Engineer: The surface this nanobody covers is a patch of helices and neighbouring loops on a DUF2087 domain-containing protein from a Chloroflexota bacterium.

The target sequence is MQRPKGNDVRRASFDGPPDLAPYFRNGRLETIPAKGERRLAVLRHIARLFVEGRDYAEAEVNQMLQRVYGDHATLRRYLVDAGLMRRERNTYRRD

The starting binder is EVQLVESGGGLVQPGRSLTLSCAASGFTVYLGPMGWYRQAPGKQRELVAAIDFFATDYADSVKGRFTISRDNAKNSIYLQMNSLRPEDTALYYCALYRDPDADLWDLANAYWGQGTQVTVSS

This is the structural model for those sequences.
């Protein structure tokens, strides 16, 4: 029996703030907006993947972010630069 | 090692609600899509609902009645089942996919719980 092709989670609806929907496709970030308020809003939404107050190793952060965006290293750097995660040595924390 | 433990099943009358829970352990971060599957006697296991980062999906037969959700702090997903019908009777399984980019229909690429029984009957 042939499986239905419409049950792939990656084709499901974006379920976050509507004004951020254009930056996401099938549950993944398609484009990081230019520096400014829109980038910060997107980054704040992505930061919600991380549990507040929990320490993460860099490899753990990379594993989560690569599910979101192909260039996960850039995304990780932007989260730190925006103050949404704090880096200390090889450890990251969402405050 | 990864372990998935389902709970919340039971016997209920048609039209009632149940909430299923799946607690995952043996890892420190969310690593891939998770989902609820069900299998009635003599039938193939079928996807009910799936959740990945910012997206959810549902089988057509449960849309509008069932809601999947995730609590990353507890490493858990939930299935809220409203307006239950006799055809929802099944053993419900939680799944965590080993490869987040793998085909979700490939059941060999998932970790599975032992299931929790839901029986909807007068």
């Amino acid at each position: 029996m042939q499986r239905p092709k419409g049950n792939d989670v990656r084709r499901a609806s974006f379920d976050g703030p509507p004004d951020l929907a254009p930056y996401f496709r099938n549950g993944r970030l398609e484009t990081i907006p230019a520096k400014g308020e829109r980038r910060l809003a997107v980054l704040r939404h992505i930061a919600r993947l991380f549990v507040e107050g929990r320490d993460y190793a860099e490899a753990e952060v990379n594993q989560m972010l690569q599910r979101v965006y192909g260039d996960h290293a850039t995304l990780r750097r932007y989260l730190v630069d925006a103050g949404l995660m704090r880096r200390e040595r090889n450890t990251y924390r969402r405050d | 090692e990864v372990q998935l433990v389902e709970s919340g099943g039971g016997l209920v009358q048609p039209g009632r609600s149940l909430t299923l829970s799946c607690a995952a352990s043996g890892f420190t971060v969310y690593l891939g899509p998770m989902g609820w599957y069900r299998q009635a006697p003599g039938k193939q296991r079928e996807l009910v609902a799936a959740i990945d980062f910012f997206a959810t999906d549902y089988a057509d037969s449960v849309k509008g009645r069932f809601t999947i959700s995730r609590d990353n702090a507890k490493n858990s997903i939930y299935l809220q089942m409203n307006s239950l019908r006799p055809e929802d009777t099944a053993l419900y399984y939680c799944a965590l996919y080993r490869d987040p980019d793998a085909d979700l229909w490939d059941l060999a690429n998932a970790y599975w719980g032992q299931g929790t029984q839901v029986t909807v009957s007068s």

Analyst: All structures and binding outcomes here are computed, not measured. Numbering is sequential along each chain, with no antibody scheme. Each step is compared with the parent sequence, the best design so far.

Engineer: Binder T28, in CDR1, hydrogen-bonds to target R54 and E60. Does the binder do better with T28N?

Analyst: Yes, it is predicted to bind better, and T28N enters the parent sequence. N28 only grazes target M64, while binder D52 gains a salt bridge to target R28. Other contacts disappear, so the cause is unclear.

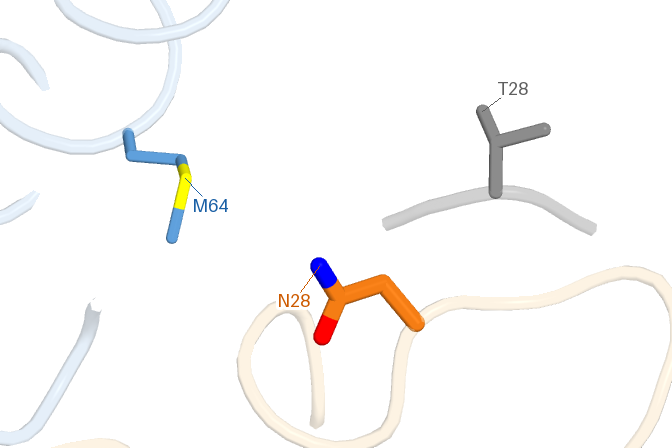
T28N near target M64, with the old side chain gray and overlaid on the new pose, the new one orange and the target blue. Throughout, dashed lines are the polar contacts of just the one model drawn; the text counts only contacts that most of the models share.

Engineer: In CDR2, F53 rests against target R28, L49, R67 and V68. After F53L, does the binder attach better than before?

Analyst: Yes, it attaches better in the prediction, and the replacement stays. L53 keeps target L49, R67 and V68. A smaller hydrophobic side chain may fit there more comfortably.

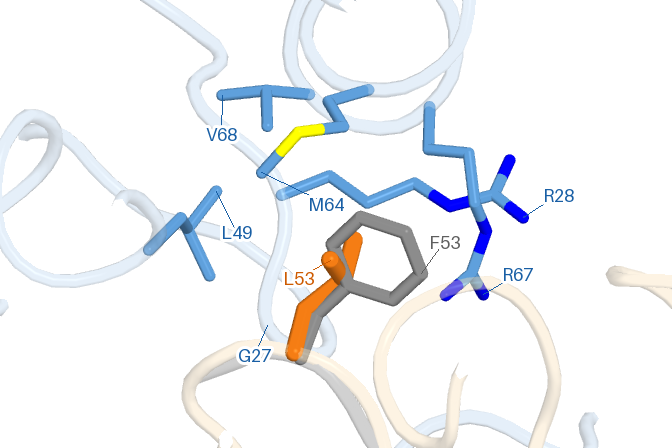
F53L among target R28, L49, R67 and V68.

Engineer: I'm thinking about D103L in CDR3, where the aspartate forms a salt bridge with target R3. Worth it?

Analyst: Not for binding; no change is expected, so the parent sequence stands. L103 finds no lasting partner, which suggests the bridge contributes little.

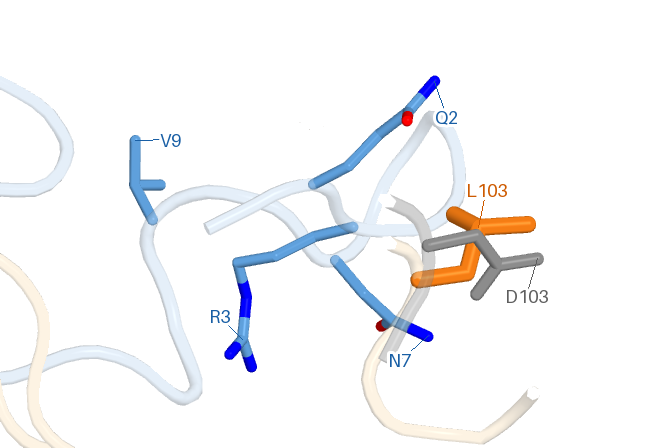
D103L near target R3, N7 and V9.

Engineer: Binder L53 touches target L49, R67 and V68. True or false: L53D strengthens binding.

Analyst: False; predicted binding gets far weaker. No reliable pose emerges, so the contacts are unknown. Placing a charge against target L49 and V68 is probably costly, even with an arginine nearby.

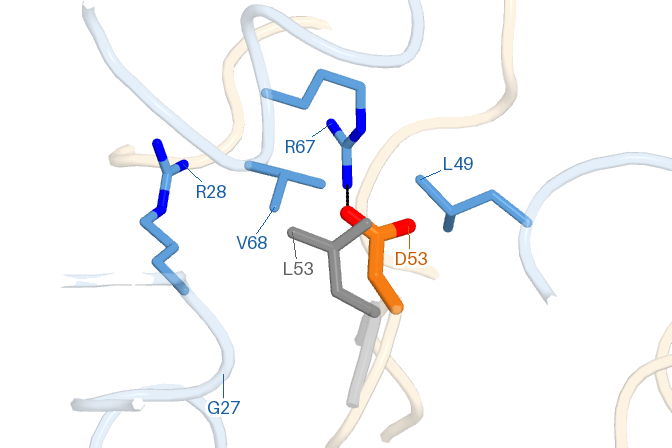
L53D with target L49, R67 and V68.

Engineer: Binder F54 nestles among target F14, F24, G27, H45, I46, L49 and V68, with backbone bonds to D15 and G27. Is binding worse or better with F54L?

Analyst: Far worse, the prediction says. L54 retains only target H45, L49 and the D15 bond. Leucine seems too small for this largely hydrophobic pocket.

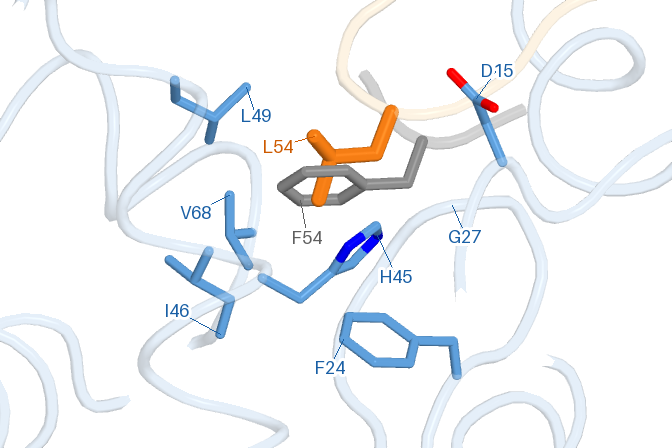
F54L among target D15, F24, H45, I46 and L49.

Engineer: A102 in CDR3 has no stable target contact. Does A102I give better binding?

Analyst: No, predicted binding is about the same. I102 finds no steady partner either, so its extra hydrophobic surface apparently goes unused.

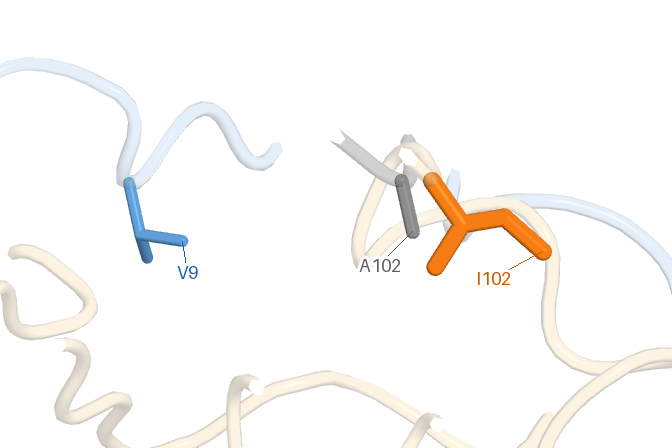
A102I with target V9.

Engineer: With A102W at that same unengaged position, does the binder attach better?

Analyst: No, it is expected to attach about as before. Even tryptophan makes no lasting contact, suggesting this position lies outside the interface. Alanine stays.

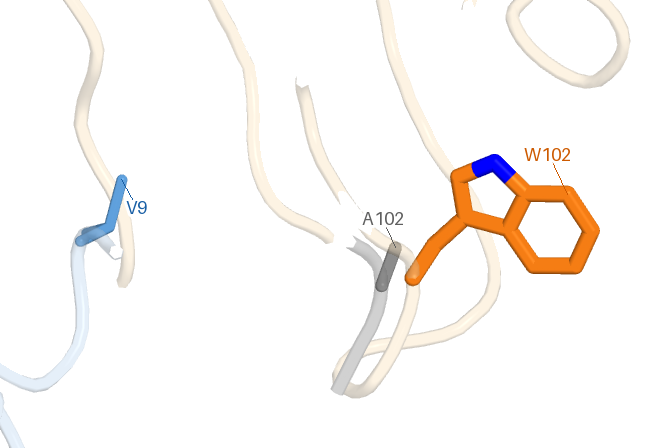
A102W with target V9.

Engineer: D57 in CDR2 lies against target A12. Is D57Y worth making?

Analyst: Probably, yes. A gain in binding is predicted, and it joins the parent sequence. Y57 merely brushes target P4, and binder D101 loses its bridge to target R10, so these contacts don't explain the gain.

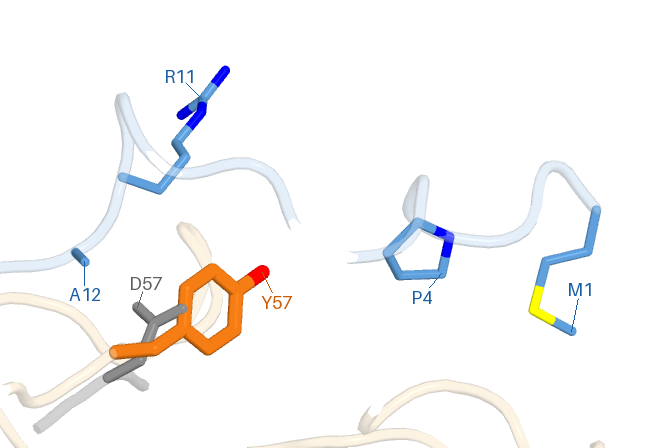
D57Y near target P4, R11 and A12.

Engineer: Y30 in CDR1 touches target M64, and its backbone bonds to target R67. True or false: Y30V strengthens binding.

Analyst: True, modelled binding improves, and V30 is carried forward. It keeps both contacts and adds target L49, while binder N28 and N72 gain hydrogen bonds to target E60 and R48, respectively. Compact valine may let the loop settle closer.

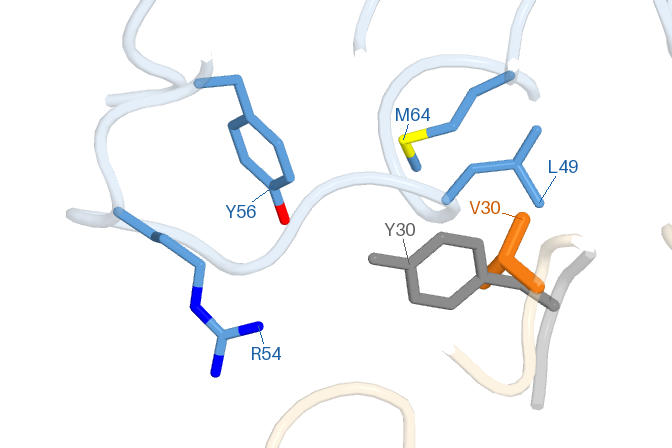
Y30V near target L49, Y56 and M64.

Engineer: In this parent sequence, F54 still sits among target F14, F24, G27, H45, I46 and L49. Does F54L make binding worse or better here?

Analyst: Much worse, by prediction. L54 touches target F24, H45 and L49 but loses F14, G27 and I46. The pocket again appears to need the larger ring.

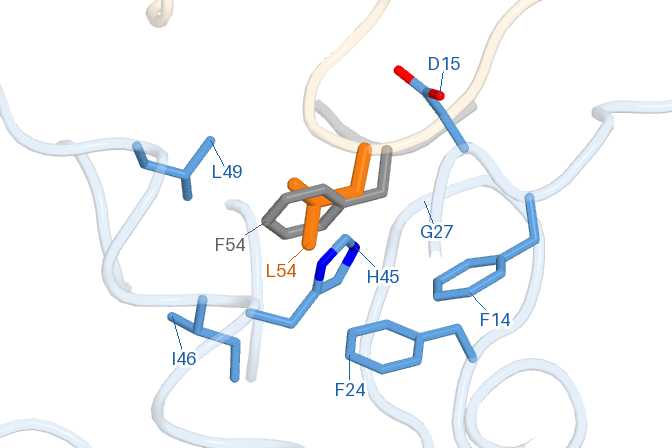
F54L among target F14, F24, H45, I46 and L49.

Engineer: P100 in CDR3 leans on target R67 and bonds through its backbone to target R28 and R67. Does the binder do better with P100E?

Analyst: No, computed binding is about the same, so proline remains. E100 forms a salt bridge with target R67, but binder D101 loses one with target R28, plausibly an even trade.

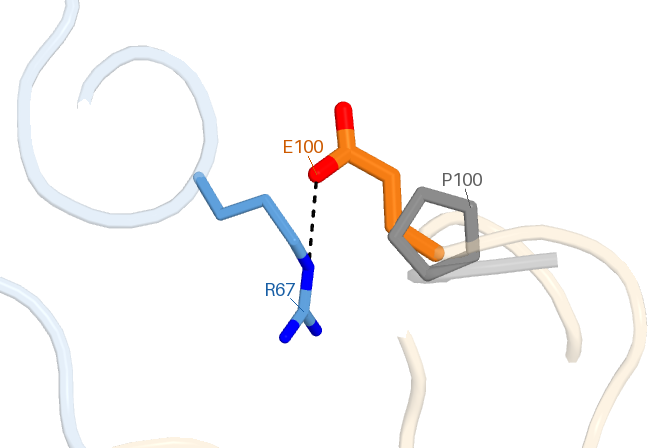
P100E beside target R67.

Engineer: L31 in CDR1 contacts target Q63 and M64. After L31N, is attachment any better?

Analyst: No, it is predicted to be about as before, and leucine is retained. N31 keeps only target Q63, and binder N28 loses its bond to target E60. Neither lost contact seems essential.

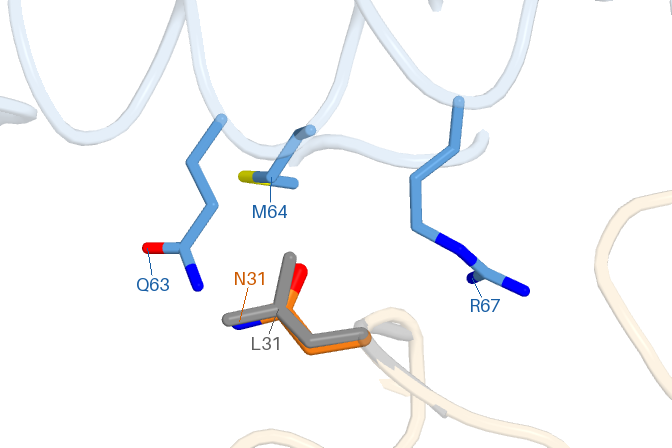
L31N near target Q63, M64 and R67.

Engineer: Consider Y58W in CDR2, where tyrosine has no consistent target contact. Worth it?

Analyst: Not for binding; no change is expected, and it isn't adopted. W58 reaches target S13, but touching that small polar residue probably adds little.

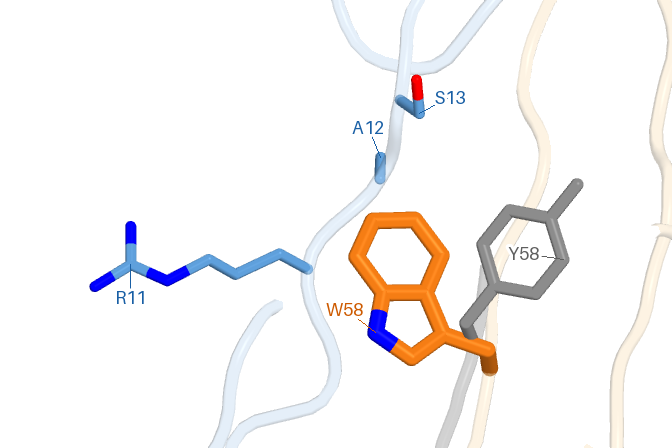
Y58W near target R11, A12 and S13.

Engineer: P33 in CDR1 just skims target R67. True or false: P33W strengthens binding.

Analyst: False; predicted binding gets weaker. W33 reaches target V9, but binder N28, D52 and F54 lose their bonds to target E60, R28 and G27, respectively. The bulk may unsettle the neighbouring loops.

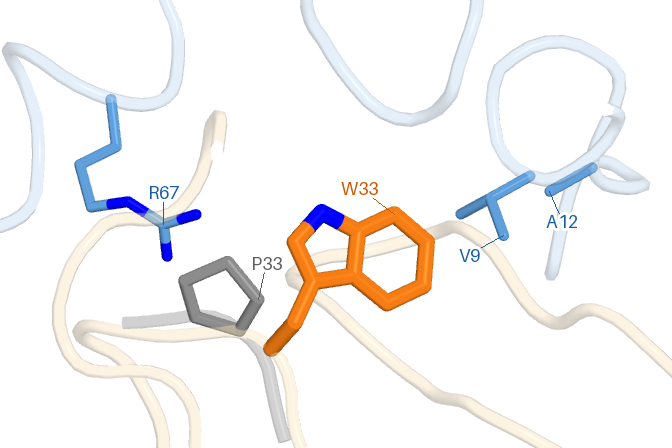
P33W near target V9, A12 and R67.

Engineer: Back to binder L53, against target L49, R67 and V68. Is binding worse or better with L53Q?

Analyst: Far worse, according to the prediction. The binder shifts, Q53 loses target V68, and the same three bonds break. A polar amide probably suits this hydrophobic spot poorly.

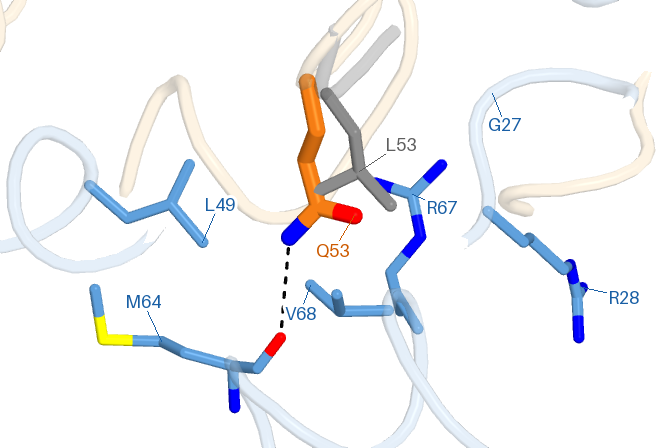
L53Q among target L49, R67 and V68.

Engineer: L53G removes the side chain touching those three target residues altogether. Does that bind better?

Analyst: No, modelled binding is worse. G53 hardly reaches target V68, and binder D52 and F54 lose their bonds to target R28 and G27. The drop is smaller than with aspartate or glutamine, so a gap may cost less than a buried polar group.

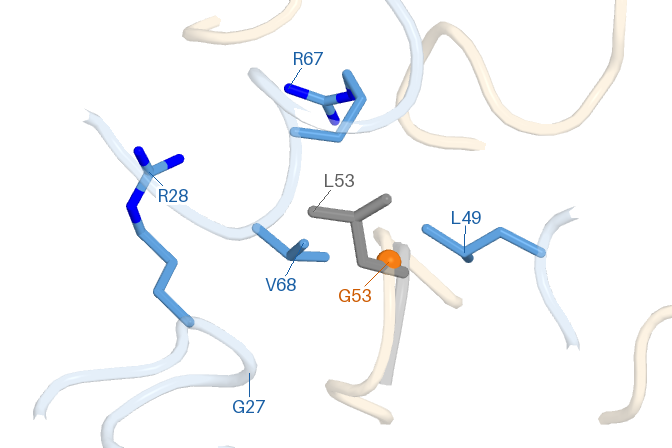
L53G among target L49, R67 and V68.

Engineer: T56 in CDR2 pairs backbones with target S13 and touches target D15. After T56K, does the binder attach better?

Analyst: No, about as before in the prediction, so threonine stays. K56 keeps those contacts, adding another hydrogen bond to target S13 and a salt bridge to target D15. Competition from water may cancel their benefit.

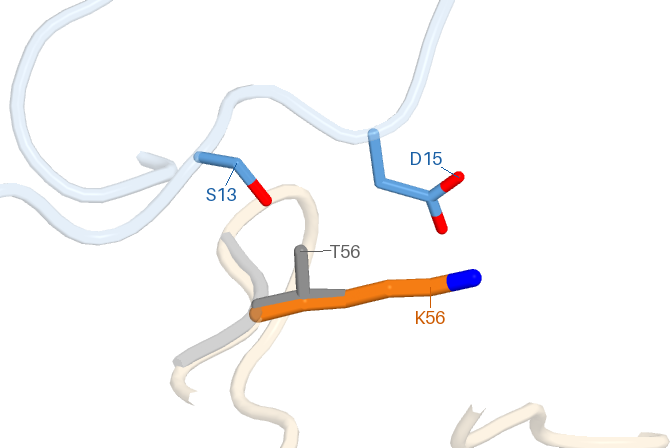
T56K beside target S13 and D15.

Engineer: Which design comes out best overall?

Analyst: T28N+F53L+D57Y+Y30V, which is predicted to bind far better than the start and has a confidently modelled interface.

Its sequence is EVQLVESGGGLVQPGRSLTLSCAASGFNVVLGPMGWYRQAPGKQRELVAAIDLFATYYADSVKGRFTISRDNAKNSIYLQMNSLRPEDTALYYCALYRDPDADLWDLANAYWGQGTQVTVSS

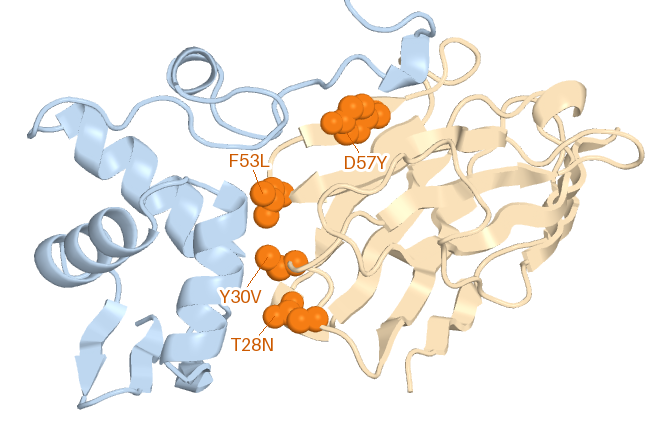
The whole final complex, with the target pale blue, the binder pale orange and side chains differing from the start as orange spheres.

Engineer: So what does this target want from a binder?

Analyst: The predictions favor a hydrophobic centre in CDR2: aromatic F54 in the pocket lined by target F14, F24, H45, I46 and L49, and aliphatic L53 against target L49, R67 and V68. Around it, they favor compact V30 on target L49 and M64, polar N28 near target E60, and aromatic Y57, which in the final complex lies on target R10 and A12. Why those last two help is uncertain. Acidic binder D52 and D101 pair with target arginines, though no step tests them directly.

The predictions argue against a charged, polar or absent side chain at binder position 53, shrinking 54 to leucine, and tryptophan at 33. New salt bridges from 56 or 100 and extra bulk at 58 or 102 bring no expected gain.